Target, acetolactate synthase: MKLAAALVLAATPALAIDVPSGQPVDLQEVLVDEIGAETWLRFRFTAPQIARDGGHIGHAQAGPDMAFLCDTLVIPYMAQYALAGDMIVISLADRVTEFGAVDPDATQFFEAFRVNGDTCIWEAL

Starting binder, a 115-residue nanobody: EVQLVESGGGLVQTGDSLRLSCAASGSIIRNAITAWFRQAPGKQRELVARVLPDGSTEYADFAKVRFTISRDTAKQTVYLQMSSLRPEDTAVYYCAVLWDGLPYWGQGTQVTVSS

Predicted starting complex, target first:
């Protein structure tokens, strides 16, 4: 049985999202995705400052931001909502984007992690 | 509509070199993870090499000495330089782009290494 869920963390605006770069990030959606025998949790964020035009945040800064989000936001989110997954995918896009389609006008970075206890372990995809 | 087109495969002899190319539509190569995979008959597809968004590279153990991945972001092309080819390198080689944590595959190019 596959379970697809879209949860918007933006419903908790009392929690400031402080990432190492200082850029603003907002949660767009959370998806539960079945990949073969694995469950993947996809945390999709917007981050306008990574834009190719007018932004100044590149992957060198956005990578650590996504790792920080995994440890400090995703892990507690999973505990709060009793979510389990084999893989965590965190993405940042400079605008709202549709999952499942490449948007050549958007700038996007993503990273994947496996959960080990209360820690995200980066995984090269 | 991402399209990936591999080229450069063929029949070669043990010890030969071969350069595979992958042309991508759109302006995706710079920001995406790009990779080469291969699949031998009856085996699962396996990673050969990848280029991360920051330009760094990673290789499977069997590839790290003999193969080199590179990219030309201006031409939207990723390359796999293969040297000292062996019969066990015989496979269909696939280019891939990973975007939003999803893979987009090319059609593959056959590499056959005769003894």
């Amino acid at each position: 049985m596959k379970l697809a869920a879209a949860l918007v963390l933006a419903a908790t605006p009392a929690l400031a999202i402080d990432v190492p770069s200082g850029q603003p990030v907002d949660l767009q959606e959370v998806l539960v995705d079945e990949i073969g025998a694995e469950t993947w949790l996809r945390f999709r964020f917007t981050a306008p400052q990574i834009a190719r035009d007018g932004g100044h945040i590149g992957h060198a800064q956005a990578g650590p931001d996504m790792a920080f989000l995994c440890d400090t936001l995703v892990i507690p989110y999973m505990a709060q909502y009793a979510l389990a997954g084999d893989m965590i995918v965190i993405s940042l896009a400079d605008r709202v984007t549709e999952f499942g389609a490449v948007d050549p006008d958007a700038t996007q970075f993503f990273e994947a992690f496996r959960v080990n206890g209360d820690t995200c372990i980066w995984e090269a995809l | 509509e991402v399209q990936l087109v591999e080229s450069g495969g063929g029949l070669v002899q043990t010890g030969d070199s071969l350069r595979l190319s992958c042309a991508a539509s759109g302006s995706i190569i710079r920001n995406a993870i790009t990779a080469w995979f291969r699949q031998a008959p009856g085996k699962q597809r396996e990673l050969v090499a990848r280029v991360l968004p920051d330009g760094s590279t990673e290789y499977a153990d069997f590839a790290k000495v003999r193969f080199t991945i590179s990219r030309d972001t201006a031409k939207q092309t990723v390359y796999l330089q293969m040297s000292s080819l062996r019969p066990e390198d015989t496979a269909v080689y696939y280019c891939a782009v990973l975007w939003d944590g999803l893979p987009y595959w090319g059609q593959g190019t056959q590499v056959t290494v005769s003894s």

The site combined target strand residues, including R42, R44, Q108 and F110, with a loop running through F99 and V102. The nanobody's D100, in CDR3, formed a salt bridge with target R44 and hydrogen bonds with target R42, S91 and Q108. Around it, binder I33 and L98 lay against target F110, binder L102 against target F99, and binder V2, I28, W99 and Y104 against target V102.

All structures and binding effects described here were computed, not measured. Residues are numbered sequentially along each chain, without an antibody numbering scheme, and every substitution is in the binder.

## Variant 1: R50H+D100N

R50H+D100N was predicted to bind much more weakly than the starting design, and no reliable pose emerged. R50, in CDR2, had only grazed target L125, whereas D100 had several polar partners. Asparagine keeps the size of aspartate but lacks its charge, so losing the salt bridge to target R44 was a plausible cause.

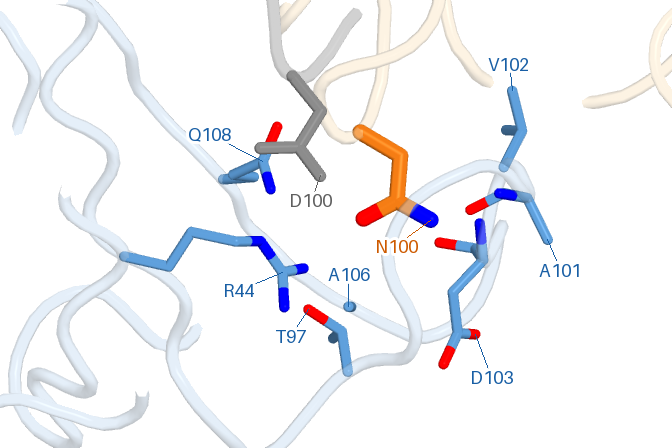
D100N laid onto the earlier design's pose near target R44 and Q108, with the old side chain gray, the new one orange and target residues blue. These views use one predicted model apiece and draw its polar contacts as dashes; the text goes by what most predictions agree on, which may be fewer bonds.

## Variant 2: D54Q+L98W

This pair was predicted to bind worse than the starting design. D54, in CDR2, had been at the fringe of target H59, and L98, in CDR3, had rested on target F110. Tryptophan may have been too bulky there, but the placement was too uncertain to show it.

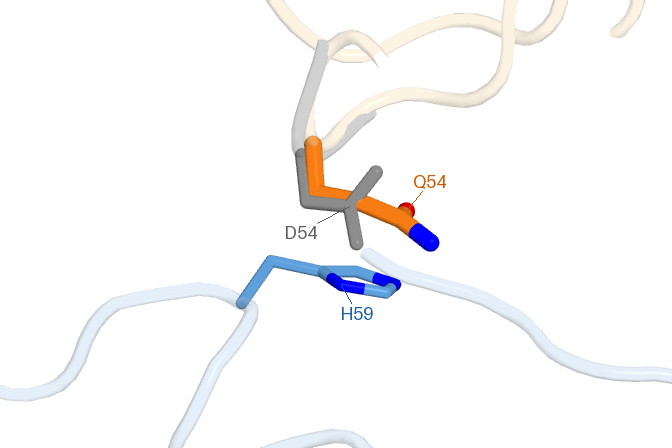
D54Q beside target H59.

## Variant 3: R30S+D100N

With R30S+D100N, predicted binding was far weaker. Serine removed a CDR1 positive charge that had sat close to target R52, which in principle should relieve repulsion. Any such benefit apparently failed to offset neutralizing D100, and the complex could not be modelled with confidence.

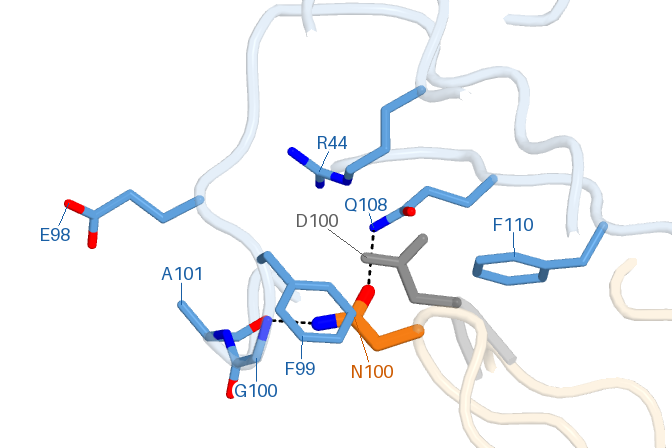
D100N among target R44, F99, Q108 and F110.

## Variant 4: D100N+G101F

D100N+G101F was also predicted to bind much worse. Binder G101 had made glancing contact with target W40, R42, V89, F110 and L125. A phenyl ring could either fill or crowd such a space, and without a dependable pose its effect could not be separated from the lost charge next door.

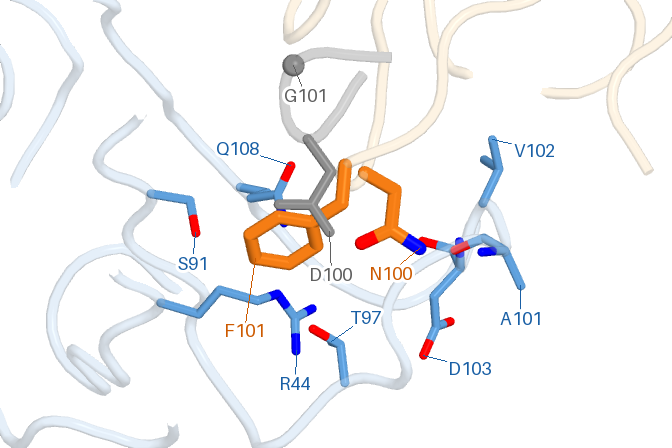
D100N and G101F laid onto the earlier design's pose, with target R44, S91 and Q108.

## Variant 5: R50W+D100E

The R50W+D100E variant was predicted to bind more weakly. Glutamate kept the negative charge but extended it by one methylene, perhaps too far for the hydrogen bonds around target Q108. The large ring introduced at binder position 50 could also have been responsible, and no trustworthy pose distinguished these possibilities.

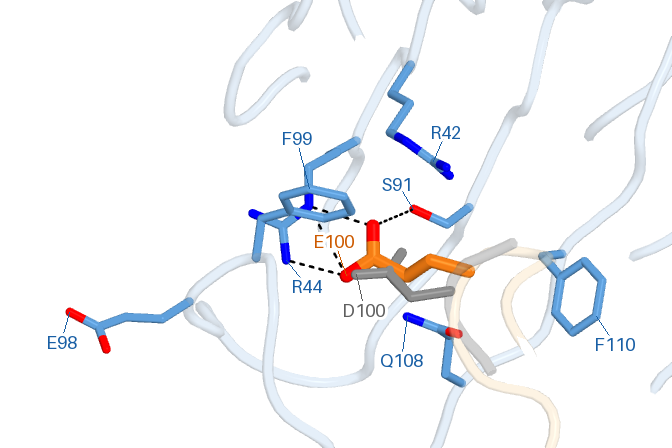
D100E with target R42, R44, S91 and Q108.

## Variant 6: L98R

On its own, L98R was predicted to bind much worse than the starting design. A compact hydrophobic side chain against target F110 became a long, charged one. In this background the nanobody lost its well-defined placement, leaving no new contacts to explain the result.

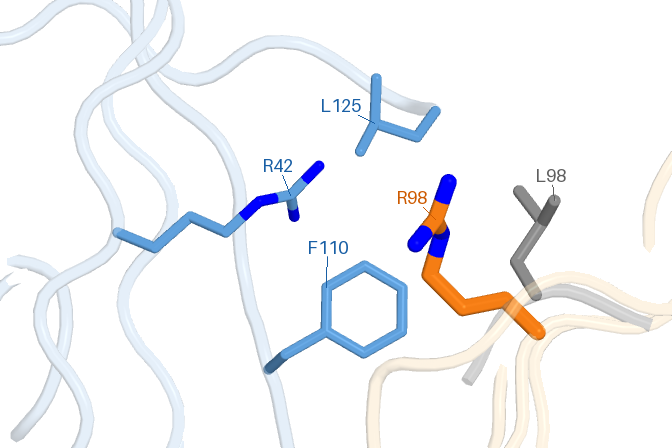
L98R laid onto the earlier design's pose near target R42, F110 and L125.

## Variant 7: D100F+Y104K

D100F+Y104K was predicted to bind far more weakly, with no convincing pose. Phenylalanine could supply neither the salt bridge to target R44 nor the side-chain hydrogen bonds of D100, a likely cost. Lysine simultaneously replaced the CDR3 ring that had touched target V102.

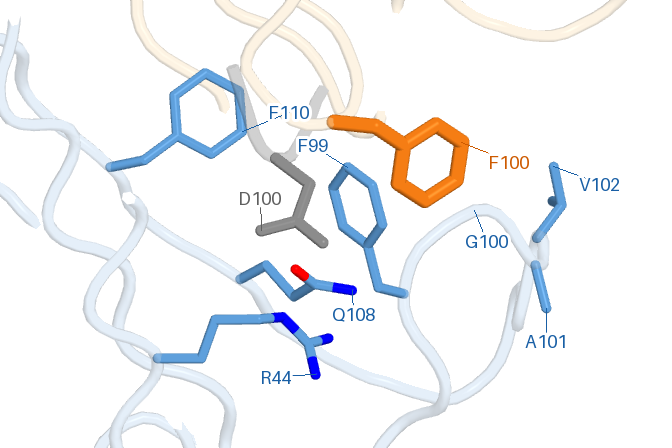
D100F near target R44, F99 and Q108.

## Variant 8: W99F+D100N

Much weaker binding was predicted for W99F+D100N. The smaller ring offered less surface where binder W99 had met target V102 and Q108, and the neighbouring charge was again removed. The pose was unresolved, and the starting design remained the running best.

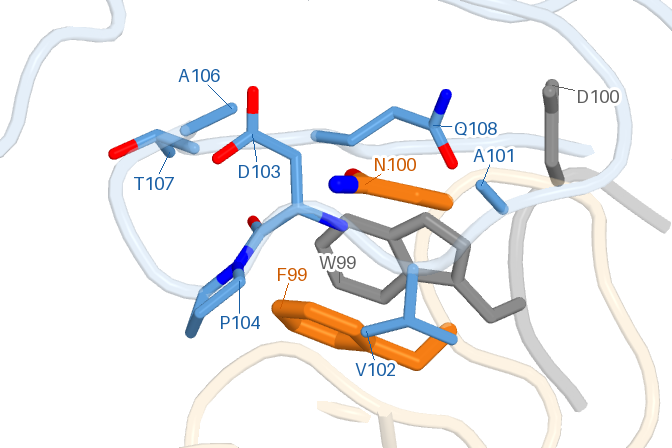
W99F and D100N laid onto the earlier design's pose, with target V102, A106 and Q108.

## Variant 9: Y104N

Y104N was predicted to bind better and became the running best. The tyrosine had leaned on target V102, while the asparagine made no persistent target contact. Elsewhere, binder N31 gained contact with target P104, and binder D54 reached target F109 and hydrogen-bonded to the backbone of target H59, although D100 lost its bond to target S91. Removing the ring may have let CDR1 and CDR2 settle closer.

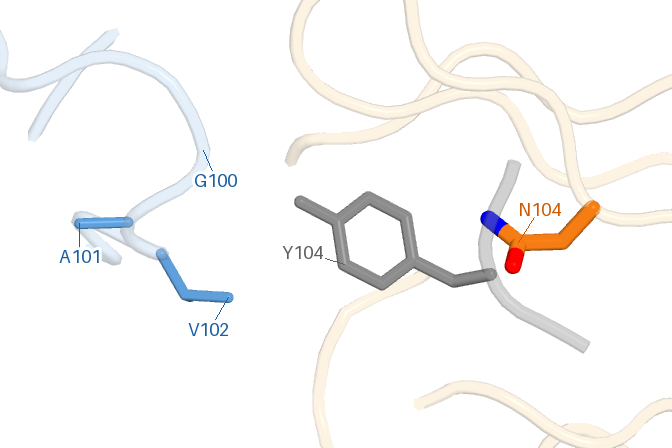
Y104N near target G100, A101 and V102.

## Variant 10: L98R+L102I

Added to Y104N, L98R+L102I was predicted to bind more tightly, and both substitutions were carried forward. R98 touched target F110 and L125, as leucine had in the running best, and I102 kept the contact with target F99. Binder P103 newly met target I35 and W40, so the branched isoleucine may have adjusted CDR3. Neither substitution could be credited alone, but the contrast with variant 6 showed that the response to arginine depended on its surroundings.

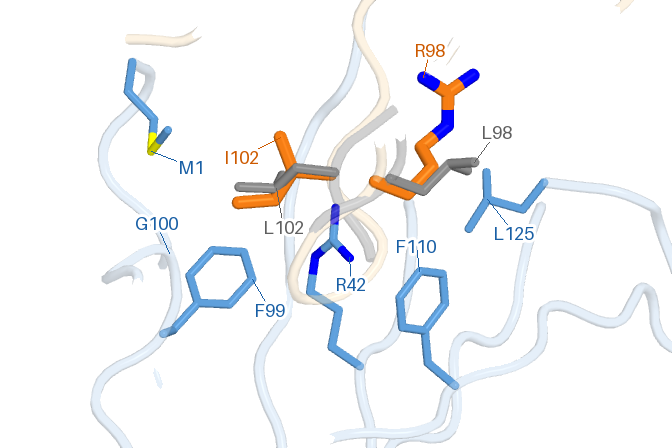
L98R and L102I with target F99, F110 and L125.

## Variant 11: I33L+R50L

I33L+R50L was predicted to bind much worse than the running best and gave no reliable pose. By this stage binder R50 formed a salt bridge with target E111, which leucine could not replace. That loss was a likely contributor, although I33L also reshaped the CDR1 side chain against target F110.

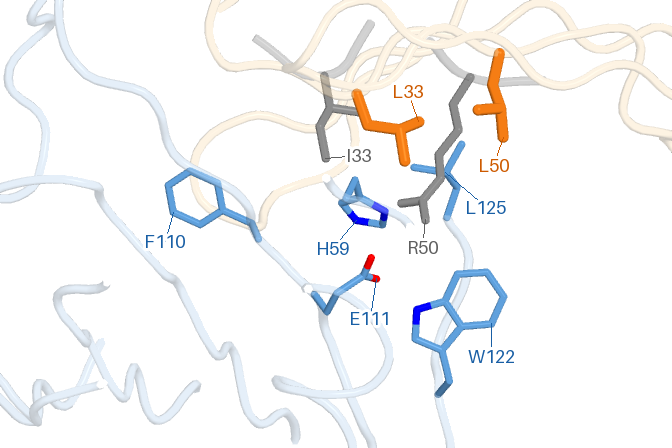
I33L and R50L near target F110, E111 and L125.

## Variant 12: L52Y

The single CDR2 substitution L52Y was predicted to bind far more weakly. Tyrosine contacted target H59 just as leucine had, but binder I33 moved from target F110 to L125, and framework residues F37 and L47 left target A124. Binder N31 and R50 gained hydrogen bonds to the target backbone. In this background, the larger ring seemed to disturb packing elsewhere by more than those bonds repaid.

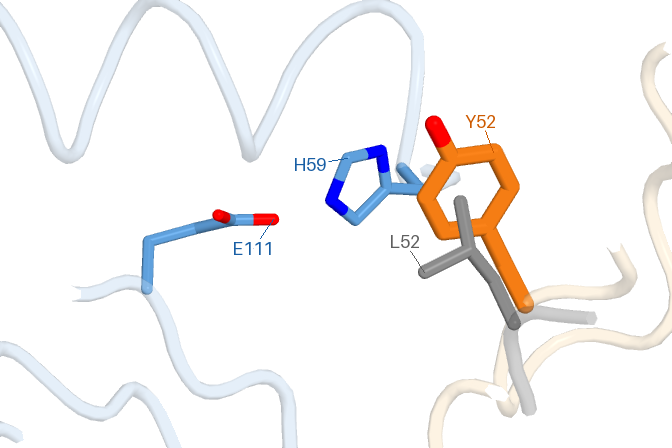
L52Y with target H59 and E111.

## Variant 13: I33T+R98L

I33T+R98L was predicted to bind better and became the running best, retaining L102I and Y104N. The smaller threonine and the restored leucine both lay against target F110, though position 98 gave up target L125. Binder R30 gained a salt bridge with target D53. Binder N31 exchanged a hydrogen bond to target R52 for contact with target A106 and a backbone-to-backbone bond with target Q108. Less bulk around F110 may have helped CDR1 approach, even though binder F37 and L47 lost target A124.

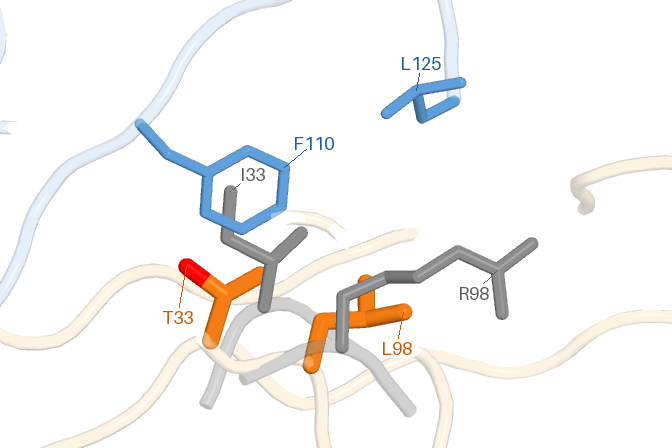
I33T and R98L beside target F110 and L125.

## Variant 14: D54F+D100P

Predicted binding was much worse for D54F+D100P, and the pose shifted. Proline kept a backbone hydrogen bond to target R42 but lost the salt bridge to R44 and the bonds to S91, G100 and Q108. Binder F54 touched target R52, T107 and F109 but lacked the aspartate's bond to the H59 backbone. The added nonpolar contacts apparently made a poor exchange for these polar ones.

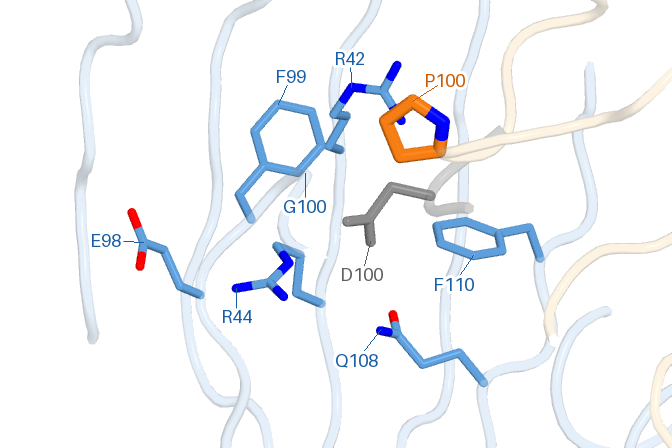
D100P among target R42, R44, F99 and Q108.

## Variant 15: N31I+R50K

N31I+R50K was predicted to bind much more weakly. Binder N31 had hydrogen-bonded to the backbones of target D103, P104, A106 and Q108, whereas isoleucine kept only a nonpolar contact with P104. Lysine, despite its positive charge, merely brushed target E111 and W122, and the salt bridge disappeared. Either change could have contributed, and arginine's longer reach may have mattered at position 50.

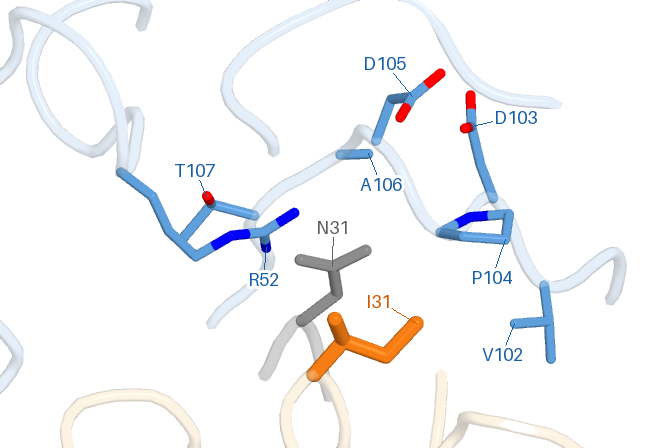
N31I beside target D103, P104 and A106.

## Variant 16: D54S+L98G

For D54S+L98G, the prediction was far weaker binding and an undetermined pose. Binder D54 had contacted target G58 and F109 and bonded to the backbone of H59, which the shorter serine might not reach. Glycine removed the side chain against target F110 and probably made CDR3 more flexible.

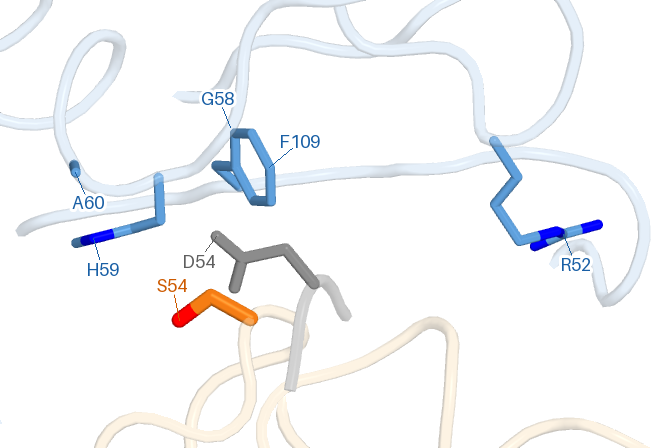
D54S near target G58, H59 and F109.

## Variant 17: W99F+I102L

W99F+I102L was predicted to bind worse. Binder W99 had spread along the target loop and hydrogen-bonded to the backbone of target A101. Phenylalanine, which has no ring NH, lost that bond and touched only target V102 and Q108. Leucine preserved isoleucine's contacts with target R42 and F99, making the smaller ring the more likely cause.

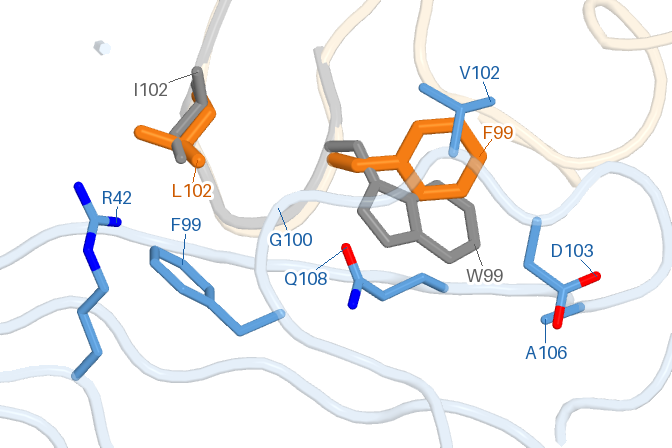
W99F and I102L with target R42, F99, V102 and Q108.

## Variant 18: N31L+L52Y

N31L+L52Y was predicted to bind more tightly than the running best, and both substitutions were kept. Leucine lost the hydrogen bonds of N31 but stayed against target P104, while tyrosine kept target H59 and gave up F109. Binder L47 regained target A124, L98 regained target L125, and R50 bonded to the L125 backbone, although R30 lost its salt bridge.

The pair may have seated the nanobody better against the target's C-terminus. Because L52Y alone had been unfavorable in variant 12, its effect probably depended on N31L, on the intervening I33T+R98L, or on both.

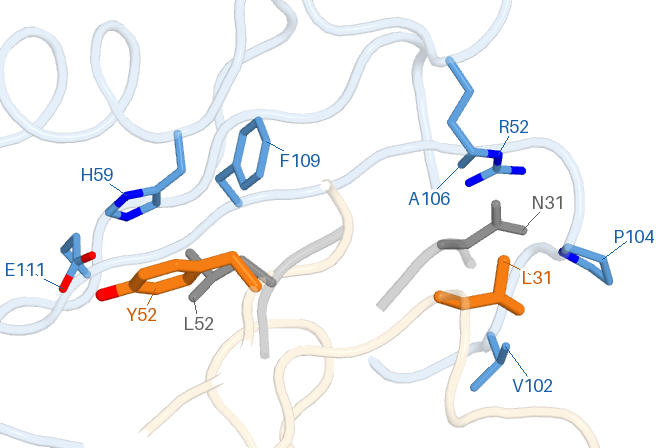
N31L and L52Y with target H59, P104 and F109.

## What the predictions favored

The best design overall was variant 18, which carried N31L+I33T+L52Y+L102I+Y104N. It had a confidently modelled interface and was predicted to bind far better than the starting design.

Final sequence: EVQLVESGGGLVQTGDSLRLSCAASGSIIRLATTAWFRQAPGKQRELVARVYPDGSTEYADFAKVRFTISRDTAKQTVYLQMSSLRPEDTAVYYCAVLWDGIPNWGQGTQVTVSS

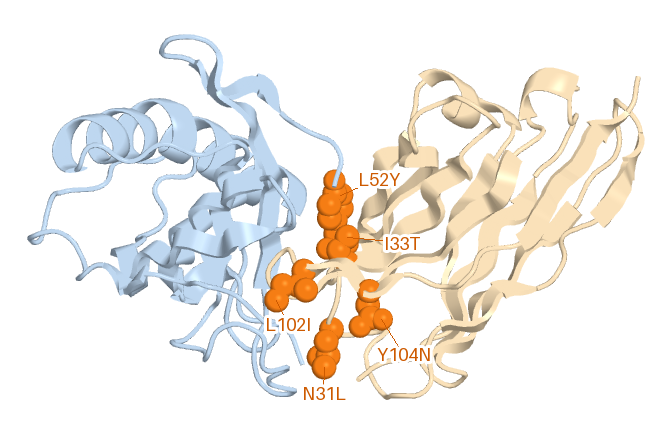
The whole final complex, with the target pale blue, the binder pale orange and the side chains that differ from the start as orange spheres.

The predictions favored a polar anchor surrounded by close-fitting side chains. At its centre was aspartate at binder position 100, facing target R42, R44 and Q108. Every variant that replaced it was predicted to bind worse, though each also carried a second substitution. With the same caveat, the predictions favored keeping binder R50 for target E111, D54 for target H59 and F109, and W99 for the loop around target A101 and V102.

Around these, the best design placed binder T33 and L98 against target F110, I102 against target F99, L31 against target P104 and Y52 against target H59. Asparagine was preferred to tyrosine at binder position 104, even though it made no lasting contact.

The changes to avoid, on this computed evidence, were neutralizing or lengthening D100, replacing R50 even with lysine, shrinking W99 and stripping the side chain from position 98. Arginine at 98 and tyrosine at 52 were each unfavorable alone yet appeared in improved combinations, so both needed to be judged together with the rest of the interface.